Q: The target is protein S100-B, with this sequence: MSELEKAMVALIDVFHQYSGREGDKHKLKKSELKELINNELSHFLEEIKEQEVVDKVMETLDNDGDGECDFQEFMAFVAMVTTACHEFFEHE

The starting minibinder has this sequence: SSLEAAARQLGRLQKRHVRKLRRLFKRASGKHKRKIRKFFREDLKLVNGHRRKYLRAFRRGSPAAEPLAKRFILFAIIFILRAEKLIALVQ

Backbone model:
Amino acid sequence: MSELEKAMVALIDVFHQYSGREGDKHKLKKSELKELINNELSHFLEEIKEQEVVDKVMETLDNDGDGECDFQEFMAFVAMVTTACHEFFEHE
Amino acid sequence: SSLEAAARQLGRLQKRHVRKLRRLFKRASGKHKRKIRKFFREDLKLVNGHRRKYLRAFRRGSPAAEPLAKRFILFAIIFILRAEKLIALVQ
Repeated sequence: MSELEKAMVALIDVFHQYSGREGDKHKLKKSELKELINNELSHFLEEIKEQEVVDKVMETLDNDGDGECDFQEFMAFVAMVTTACHEFFEHE
Repeated sequence: SSLEAAARQLGRLQKRHVRKLRRLFKRASGKHKRKIRKFFREDLKLVNGHRRKYLRAFRRGSPAAEPLAKRFILFAIIFILRAEKLIALVQ
């Protein structure tokens, strides 16, 4: 597998590690999304402690209004985090 | 630092989205104007508050600058994603 394919598999695996905990095993609940962000993105994002912030993140990602984050919505979030992180690797 | 670079770039992207929403506001219906006005009153105020806290700590060389940068980055991402949804709705 190429490095890109490994990265894609890693994204899928991380999503399912957190979405597989409760309820619909293919979507992230608010608590699962919070834990994913706090455990897996801690080098780029400050720990989310407030429920109000968790609620705002979920509302922002949840396009279909079902209160949960599907894989496509998760990938849109990751794309924005990665875009911000891409600026980390400017050669300066 | 790398966090400083990310915060700076997200600040620039935030400004581009605000500029686009201001242009759309001029042509928007009354209903859409109210949505854009509300977004500026609430979402923009929130993200700018975090930006100011970060910049104050950064200018002073405070060790708090790092966690504040990470917090501003989170709220900037939220702002940009919500701005994109609003732009799609009103254009």

A: All the structures and outcomes here are computed predictions, and none has been tested by experiment.

Q: The first trial swaps the binder's Ile73 to Lys and Leu81 to Tyr. What happens?

A: Predicted binding is reduced, so the start remains the current lead. Both sit in helix 3, where Ile73 grazes target Phe44 and Leu45, and Leu81 rests against target Thr60, Phe77 and Met80. A charge or a bulky ring may suit these largely oily patches poorly, but the variant cannot be placed reliably, so its contacts are unknown.

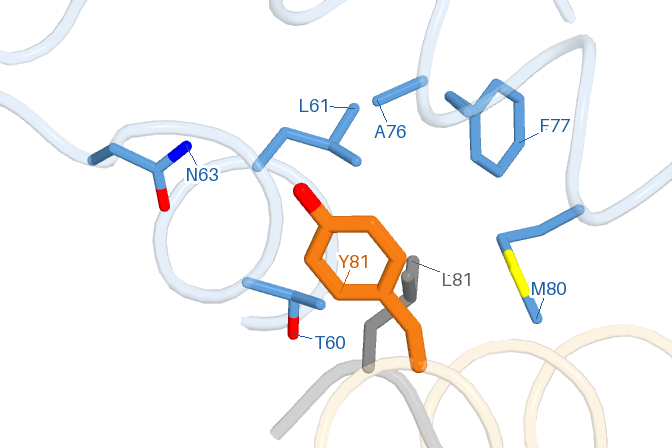
Binder Leu81 to Tyr near target Thr60, Phe77 and Met80, with the old side chain gray, the new one orange and target residues blue. Each close-up shows one of several predicted models, with close polar atoms joined by dashes; the description keeps to bonds found in a majority of the models.

Q: What about Ser2 to Met with Ile78 to Leu?

A: Predicted binding is greatly improved, and this becomes the current lead. In helix 1, Met2 keeps serine's contact with target Phe88 and adds Phe44. In helix 3, Leu78 still meets target Lys56 and Val57 and adds Thr60. Longer nonpolar reach and different branching may both improve the fit, though neither swap can be credited alone.

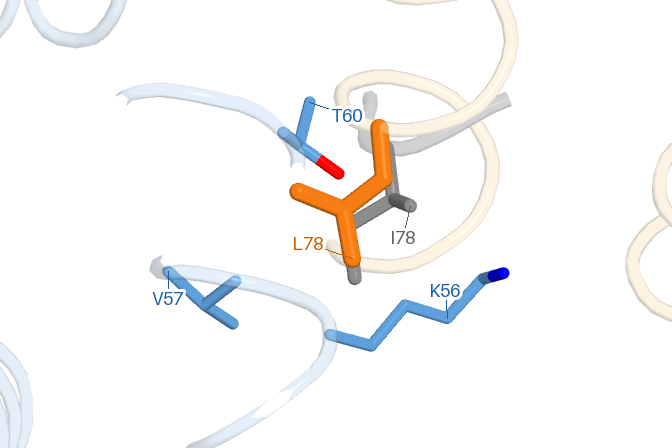
Binder Ile78 to Leu beside target Lys56, Val57 and Thr60.

Q: On that lead, how do Asp43 to Glu and Ile73 to Thr fare?

A: They are predicted to be harmless, but are not kept. Either acid at position 43, in helix 2, forms a salt bridge with target Lys56, and Thr73 touches target Leu45 as isoleucine does. Each replacement seems to do the same job as the original.

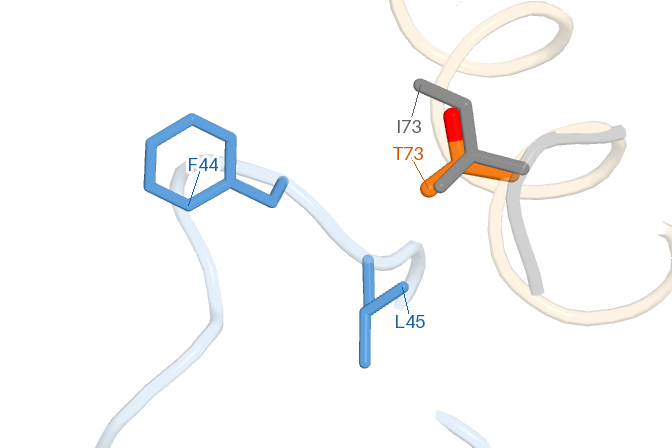
Binder Ile73 to Thr beside target Phe44 and Leu45.

Q: And Met2 to Phe with Glu84 to Tyr?

A: This pair is predicted to be harmful, and the lead stands. The binder's Phe2 retains target Phe44 and Phe88 and adds Cys85, but its neighbor Leu3 loses target Phe44. Binder position 84, in helix 3, only brushes target Met80 either way. A rigid ring may fit less comfortably than flexible methionine.

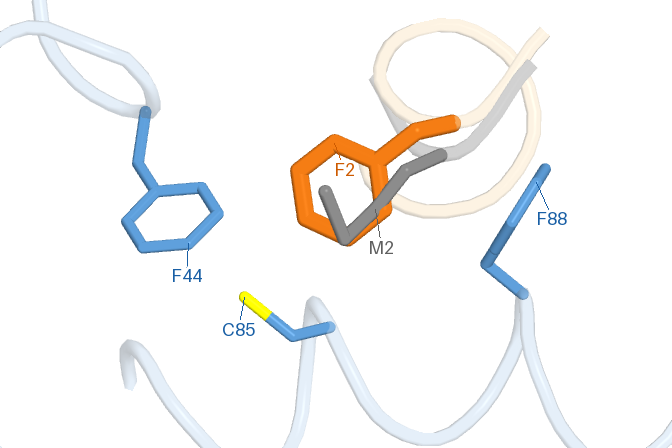
Binder Met2 to Phe among target Phe44, Cys85 and Phe88.

Q: What comes of Ala6 to Met and Lys70 to Asn?

A: Predicted binding is reduced, so both are set aside. Met6, in helix 1, extends alanine's contact with target Ala84 to Phe44 and Cys85. Lys70, in helix 3, hydrogen bonds to the backbone of target Ser42 and lies along the loop from His43 to Glu46, whereas Asn70 reaches only Glu46. Losing that hold on the loop plausibly outweighs anything methionine adds.

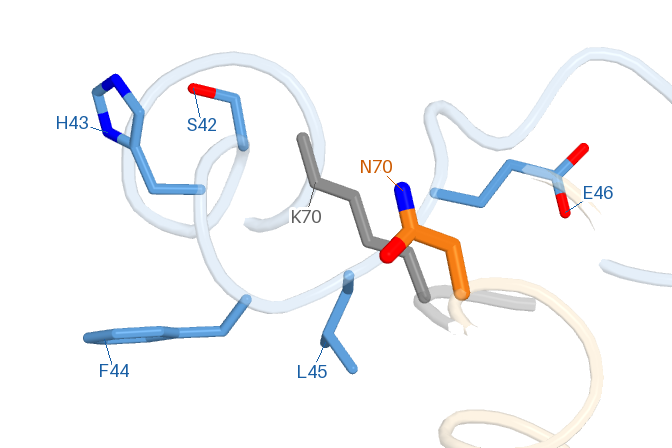
Binder Lys70 to Asn along the target loop from Ser42 to Glu46.

Q: How about Ser1 to Tyr with Ala6 to Ile?

A: The combination is predicted to be harmful and is dropped. At the binder's tip, either residue only skims target Phe88. Ile6 adds target Phe44 and Cys85 to Ala84, but binder Leu3 loses Phe44, and binder Arg12 loses its salt bridge to target Glu87. Isoleucine branches close to the backbone, which may nudge helix 1 out of place.

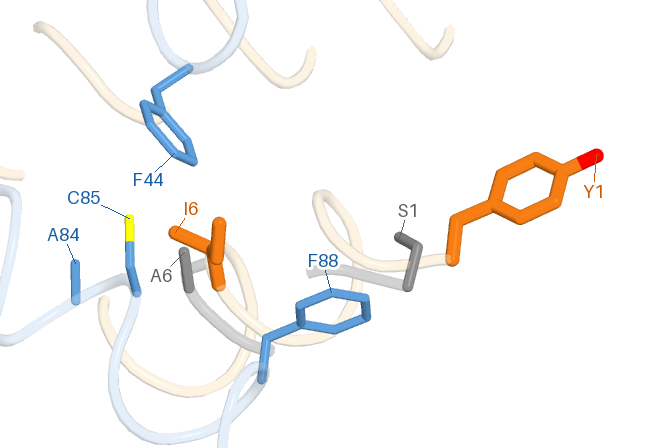
Binder Ala6 to Ile and Ser1 to Tyr with target Phe44, Ala84, Cys85 and Phe88.

Q: What do Leu13 to Gln and Leu78 to Tyr do?

A: Predicted binding is sharply reduced, and the lead stays. Leu13, in helix 1, hardly reaches target Met80, while Leu78 nestles against target Lys56, Val57 and Thr60. Tyrosine may be too large there, but with no dependable model of the complex, that is a guess.

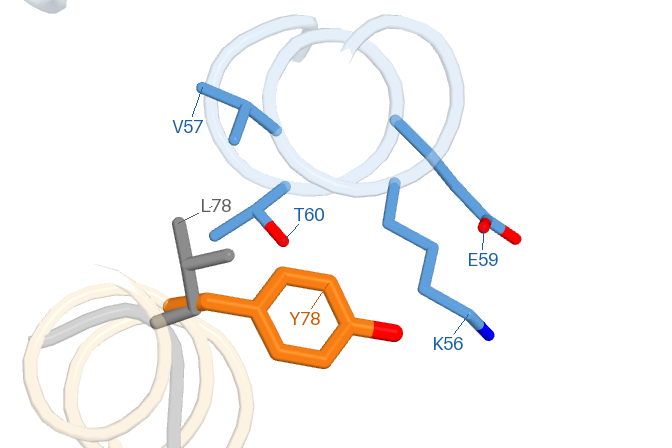
Binder Leu78 to Tyr near target Lys56, Val57, Glu59 and Thr60.

Q: And Ser1 to Phe with Lys85 to Tyr?

A: Predicted binding is essentially unchanged, so neither is adopted. Phe1 trades serine's faint touch on target Phe88 for no lasting contact. In helix 3, Lys85 hydrogen bonds to target Asn63 and the Thr60 backbone, while Tyr85 simply leans on Asn63. Those bonds may be dispensable, or offset by new contacts elsewhere.

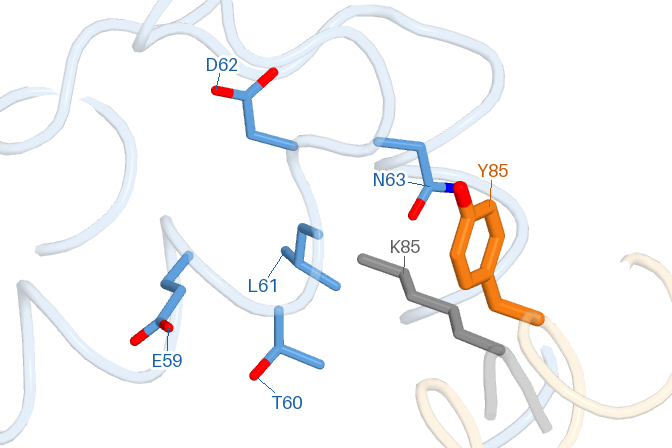
Binder Lys85 to Tyr beside the target stretch from Glu59 to Asn63.

Q: What is the effect of Ile73 to Arg and Arg82 to Lys?

A: Together they are predicted to be harmless, leaving the lead as it is. Arg73 keeps target Leu45 and adds a hydrogen bond to the Phe44 backbone. Lys82, in helix 3, gives up arginine's salt bridge to target Glu59 and contact with Thr60, yet stays near the like charge of Lys56. Gains and losses may cancel.

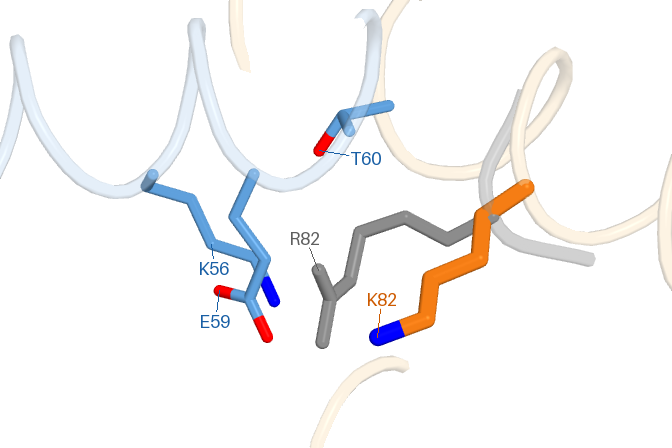
Binder Arg82 to Lys near target Lys56, Glu59 and Thr60.

Q: How does the trial with Ile77 to Val and Ile80 to Asn turn out?

A: Predicted binding is improved, and both swaps join the current lead. These helix 3 positions keep their partners: target Phe77, Met80 and Val81 for binder Val77, and target Met80 for binder Asn80. Elsewhere, binder Leu13 and Leu81 gain contact with Met80, and binder Ala6 with target Cys85. Less bulk here may let the surrounding residues settle closer.

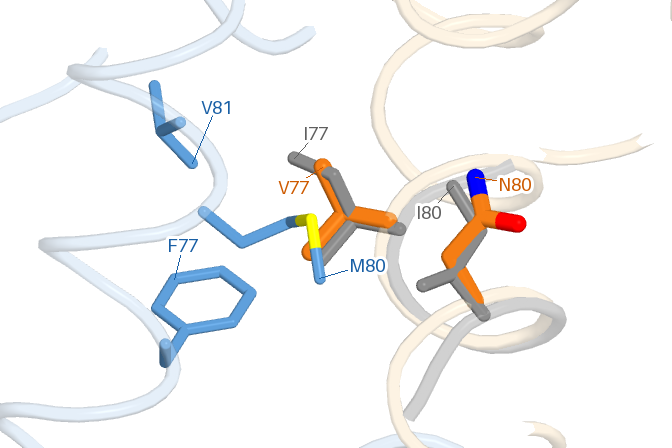
Binder Ile77 to Val and Ile80 to Asn against target Phe77, Met80 and Val81.

Q: What about Gln9 to Leu with Leu10 to Ile?

A: These helix 1 swaps are predicted to be harmful and are left behind. Leu9 adds target Thr83 to glutamine's partners, Ala84 and Glu87, but Ile10 loses target Met80, keeping only Ala84. Binder Met2 also loses target Cys85 and Phe89, which suggests the helix sits less snugly.

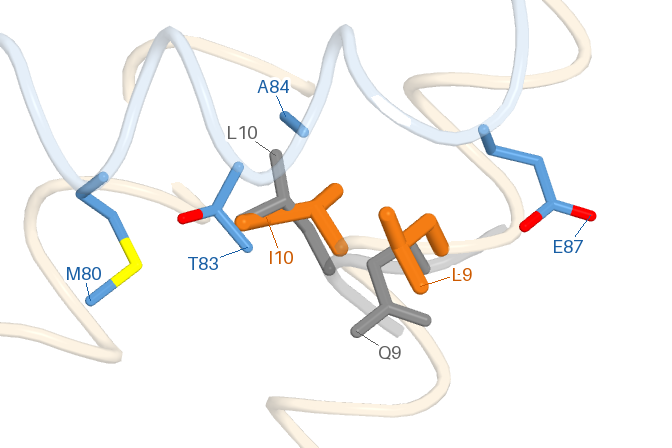
Binder Gln9 to Leu and Leu10 to Ile with target Met80, Thr83, Ala84 and Glu87.

Q: And Leu74 to Phe with Arg82 to Trp?

A: Predicted binding is greatly reduced, so the lead holds. Leu74, in helix 3, touches target Leu45, Ile48 and Phe77; phenylalanine exchanges Phe77 for Val53 and Val57. Trp82 lies against target Glu59 and Thr60 but cannot form arginine's salt bridge. The rings may shift the helix, as binder Leu81 also loses Thr60.

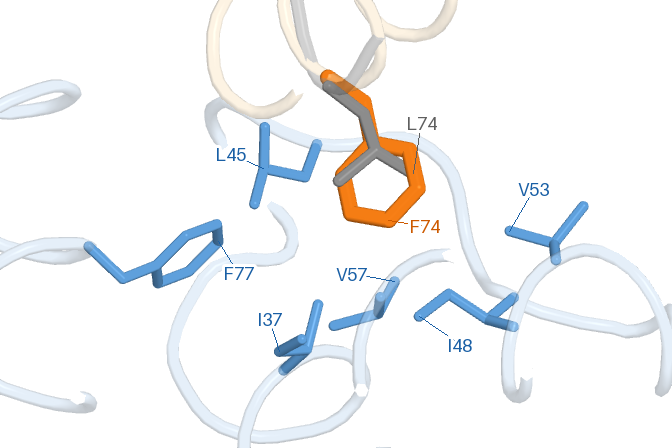
Binder Leu74 to Phe among target Leu45, Ile48, Val53, Val57 and Phe77.

Q: What happens with Lys70 to Leu and Arg82 to Gln?

A: The pair is predicted to be harmful and is not kept. Leu70 still lines target Phe44, Leu45 and Glu46, but loses His43 and the hydrogen bond to Ser42. Gln82 loses the bridge to target Glu59 and scarcely reaches Lys56 and Thr60. Either missing polar link could contribute.

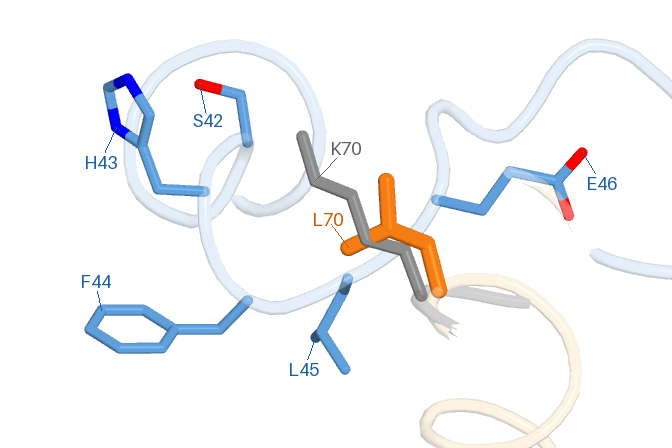
Binder Lys70 to Leu along target Ser42, His43, Phe44, Leu45 and Glu46.

Q: How do Ala6 to Met and Pro67 to Arg do together?

A: They are predicted to be helpful, and both enter the current lead. Met6 adds target Phe44 to alanine's partners, Ala84 and Cys85. In helix 3, Pro67 only grazes target Glu46, whereas Arg67 lies against it and forms a salt bridge. This hints that Asn70 is the liability in the earlier Met6 trial, though methionine's own contribution is never isolated.

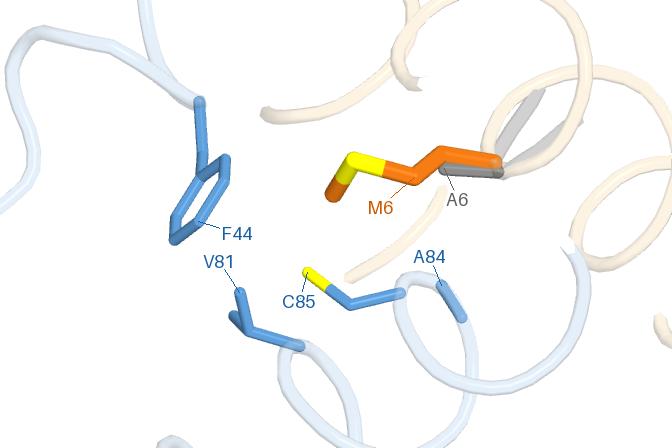
Binder Ala6 to Met among target Phe44, Val81, Ala84 and Cys85.

Q: What about Gln14 to Glu with Leu46 to Glu?

A: Predicted binding is about unchanged, and the lead is retained. Position 14, in helix 1, has no stable target partner either way. In helix 2, the binder's Glu46 keeps leucine's contact with target Lys56 and adds a salt bridge. That may be worth little because binder Asp43 already pairs with the same lysine.

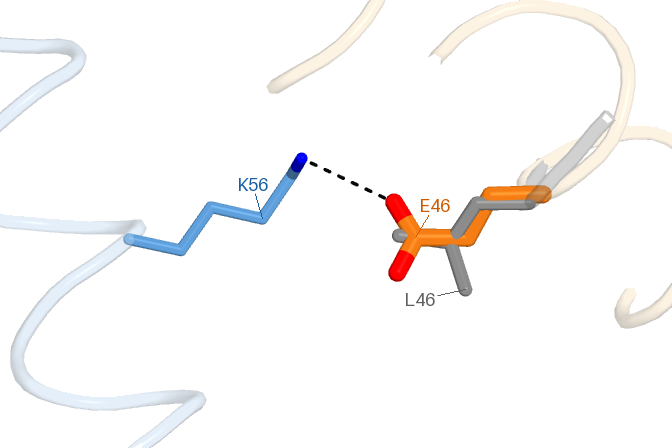
Binder Leu46 to Glu beside target Lys56.

Q: And Ala5 to His with Met6 to Leu?

A: This is predicted to be very harmful, so neither carries forward. In helix 1, Ala5 touches target Glu87 and Phe88, while His5 keeps only Phe88. Leu6 has methionine's partners, and binder Met2 loses target Phe89. Crowding is possible, but these modest contact changes do not explain so large a drop.

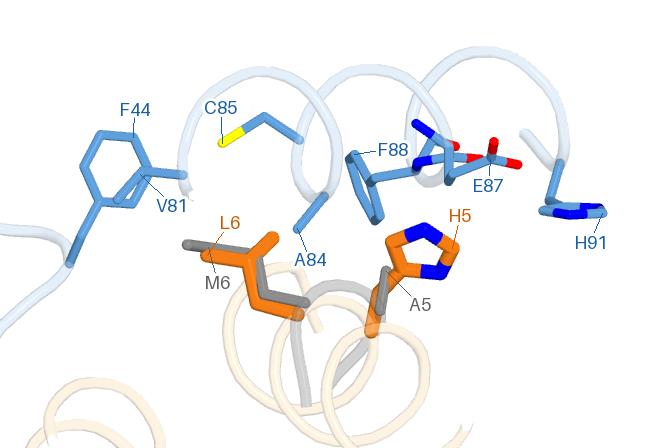
Binder Met6 to Leu and Ala5 to His with target Phe44, Ala84, Cys85, Glu87 and Phe88.

Q: What follows from Leu81 to Phe and Arg82 to Tyr?

A: Predicted binding is reduced, and the lead stays. Phe81 keeps target Thr60 and Phe77 and reaches Leu61 and Ala76, but loses Met80. Tyr82 forfeits the bridge to target Glu59 and merely brushes Thr60. Binder Leu46 and Leu78 also lose target Lys56, so the rings may disturb nearby packing.

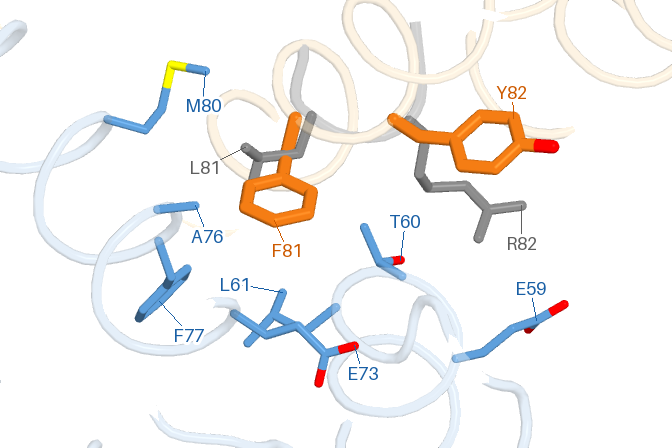
Binder Leu81 to Phe and Arg82 to Tyr near target Glu59, Thr60, Leu61, Ala76, Phe77 and Met80.

Q: How about Lys70 to Tyr with Val77 to Met?

A: Predicted binding is strongly reduced, and both are discarded. Tyr70 stays on the target loop but loses His43 and the Ser42 hydrogen bond. Binder Met77 keeps target Met80 and Val81 while trading Phe77 for Leu45. A looser hold on the loop and a longer side chain in the center may compound each other.

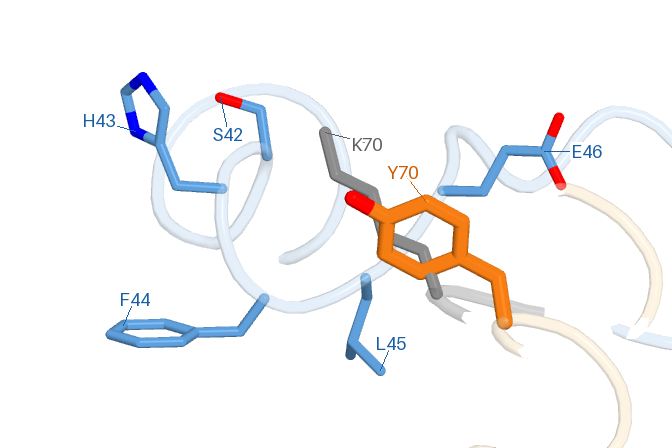
Binder Lys70 to Tyr beside the target loop from Ser42 to Glu46.

Q: Which design comes out best overall?

A: The one carrying Ser2 to Met, Ala6 to Met, Pro67 to Arg, Ile77 to Val, Ile78 to Leu and Ile80 to Asn. Its predicted binding is greatly improved over the start, and its interface is modelled with confidence.

Its sequence is: SMLEAMARQLGRLQKRHVRKLRRLFKRASGKHKRKIRKFFREDLKLVNGHRRKYLRAFRRGSPAAERLAKRFILFAVLFNLRAEKLIALVQ

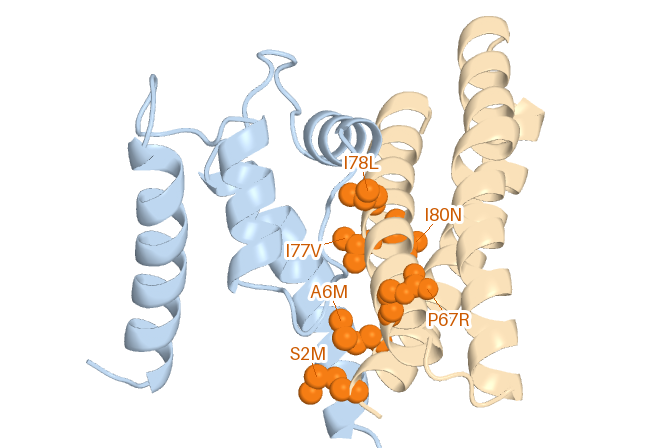
The whole final complex, with the target pale blue, the binder pale orange and side chains that differ from the start as orange spheres.

Q: So what does this target want from a binder?

A: The predictions favor a nonpolar center of moderately sized side chains. On binder helix 3, Leu74, Val77, Leu78 and Leu81 cover target Leu45, Ile48, Val57, Thr60, Phe77 and Met80, with the binder's polar Asn80 alongside. On helix 1, they favor flexible Met2 and Met6, small Ala5, and Leu10, which together meet target Phe44 and the helix from Met80 to Phe89.

Around that center, the favored design uses charged side chains. Binder Lys70 bonds to the backbone of target Ser42, and binder Arg67 and Arg71 pair with target Glu46. Binder Arg12, Asp43 and Arg82 bridge to target Glu87, Lys56 and Glu59, respectively. Binder positions 43, 73 and 85 appear to allow some variation.

The predictions argue against replacing Lys70, putting Ile or Leu at binder position 6, or placing aromatic rings at binder positions 2, 74, 78, 81 and 82. Since the swaps come in pairs, each of these preferences is an inference. Overall, the predictions favor side chains that extend the interface while leaving their neighbors well seated.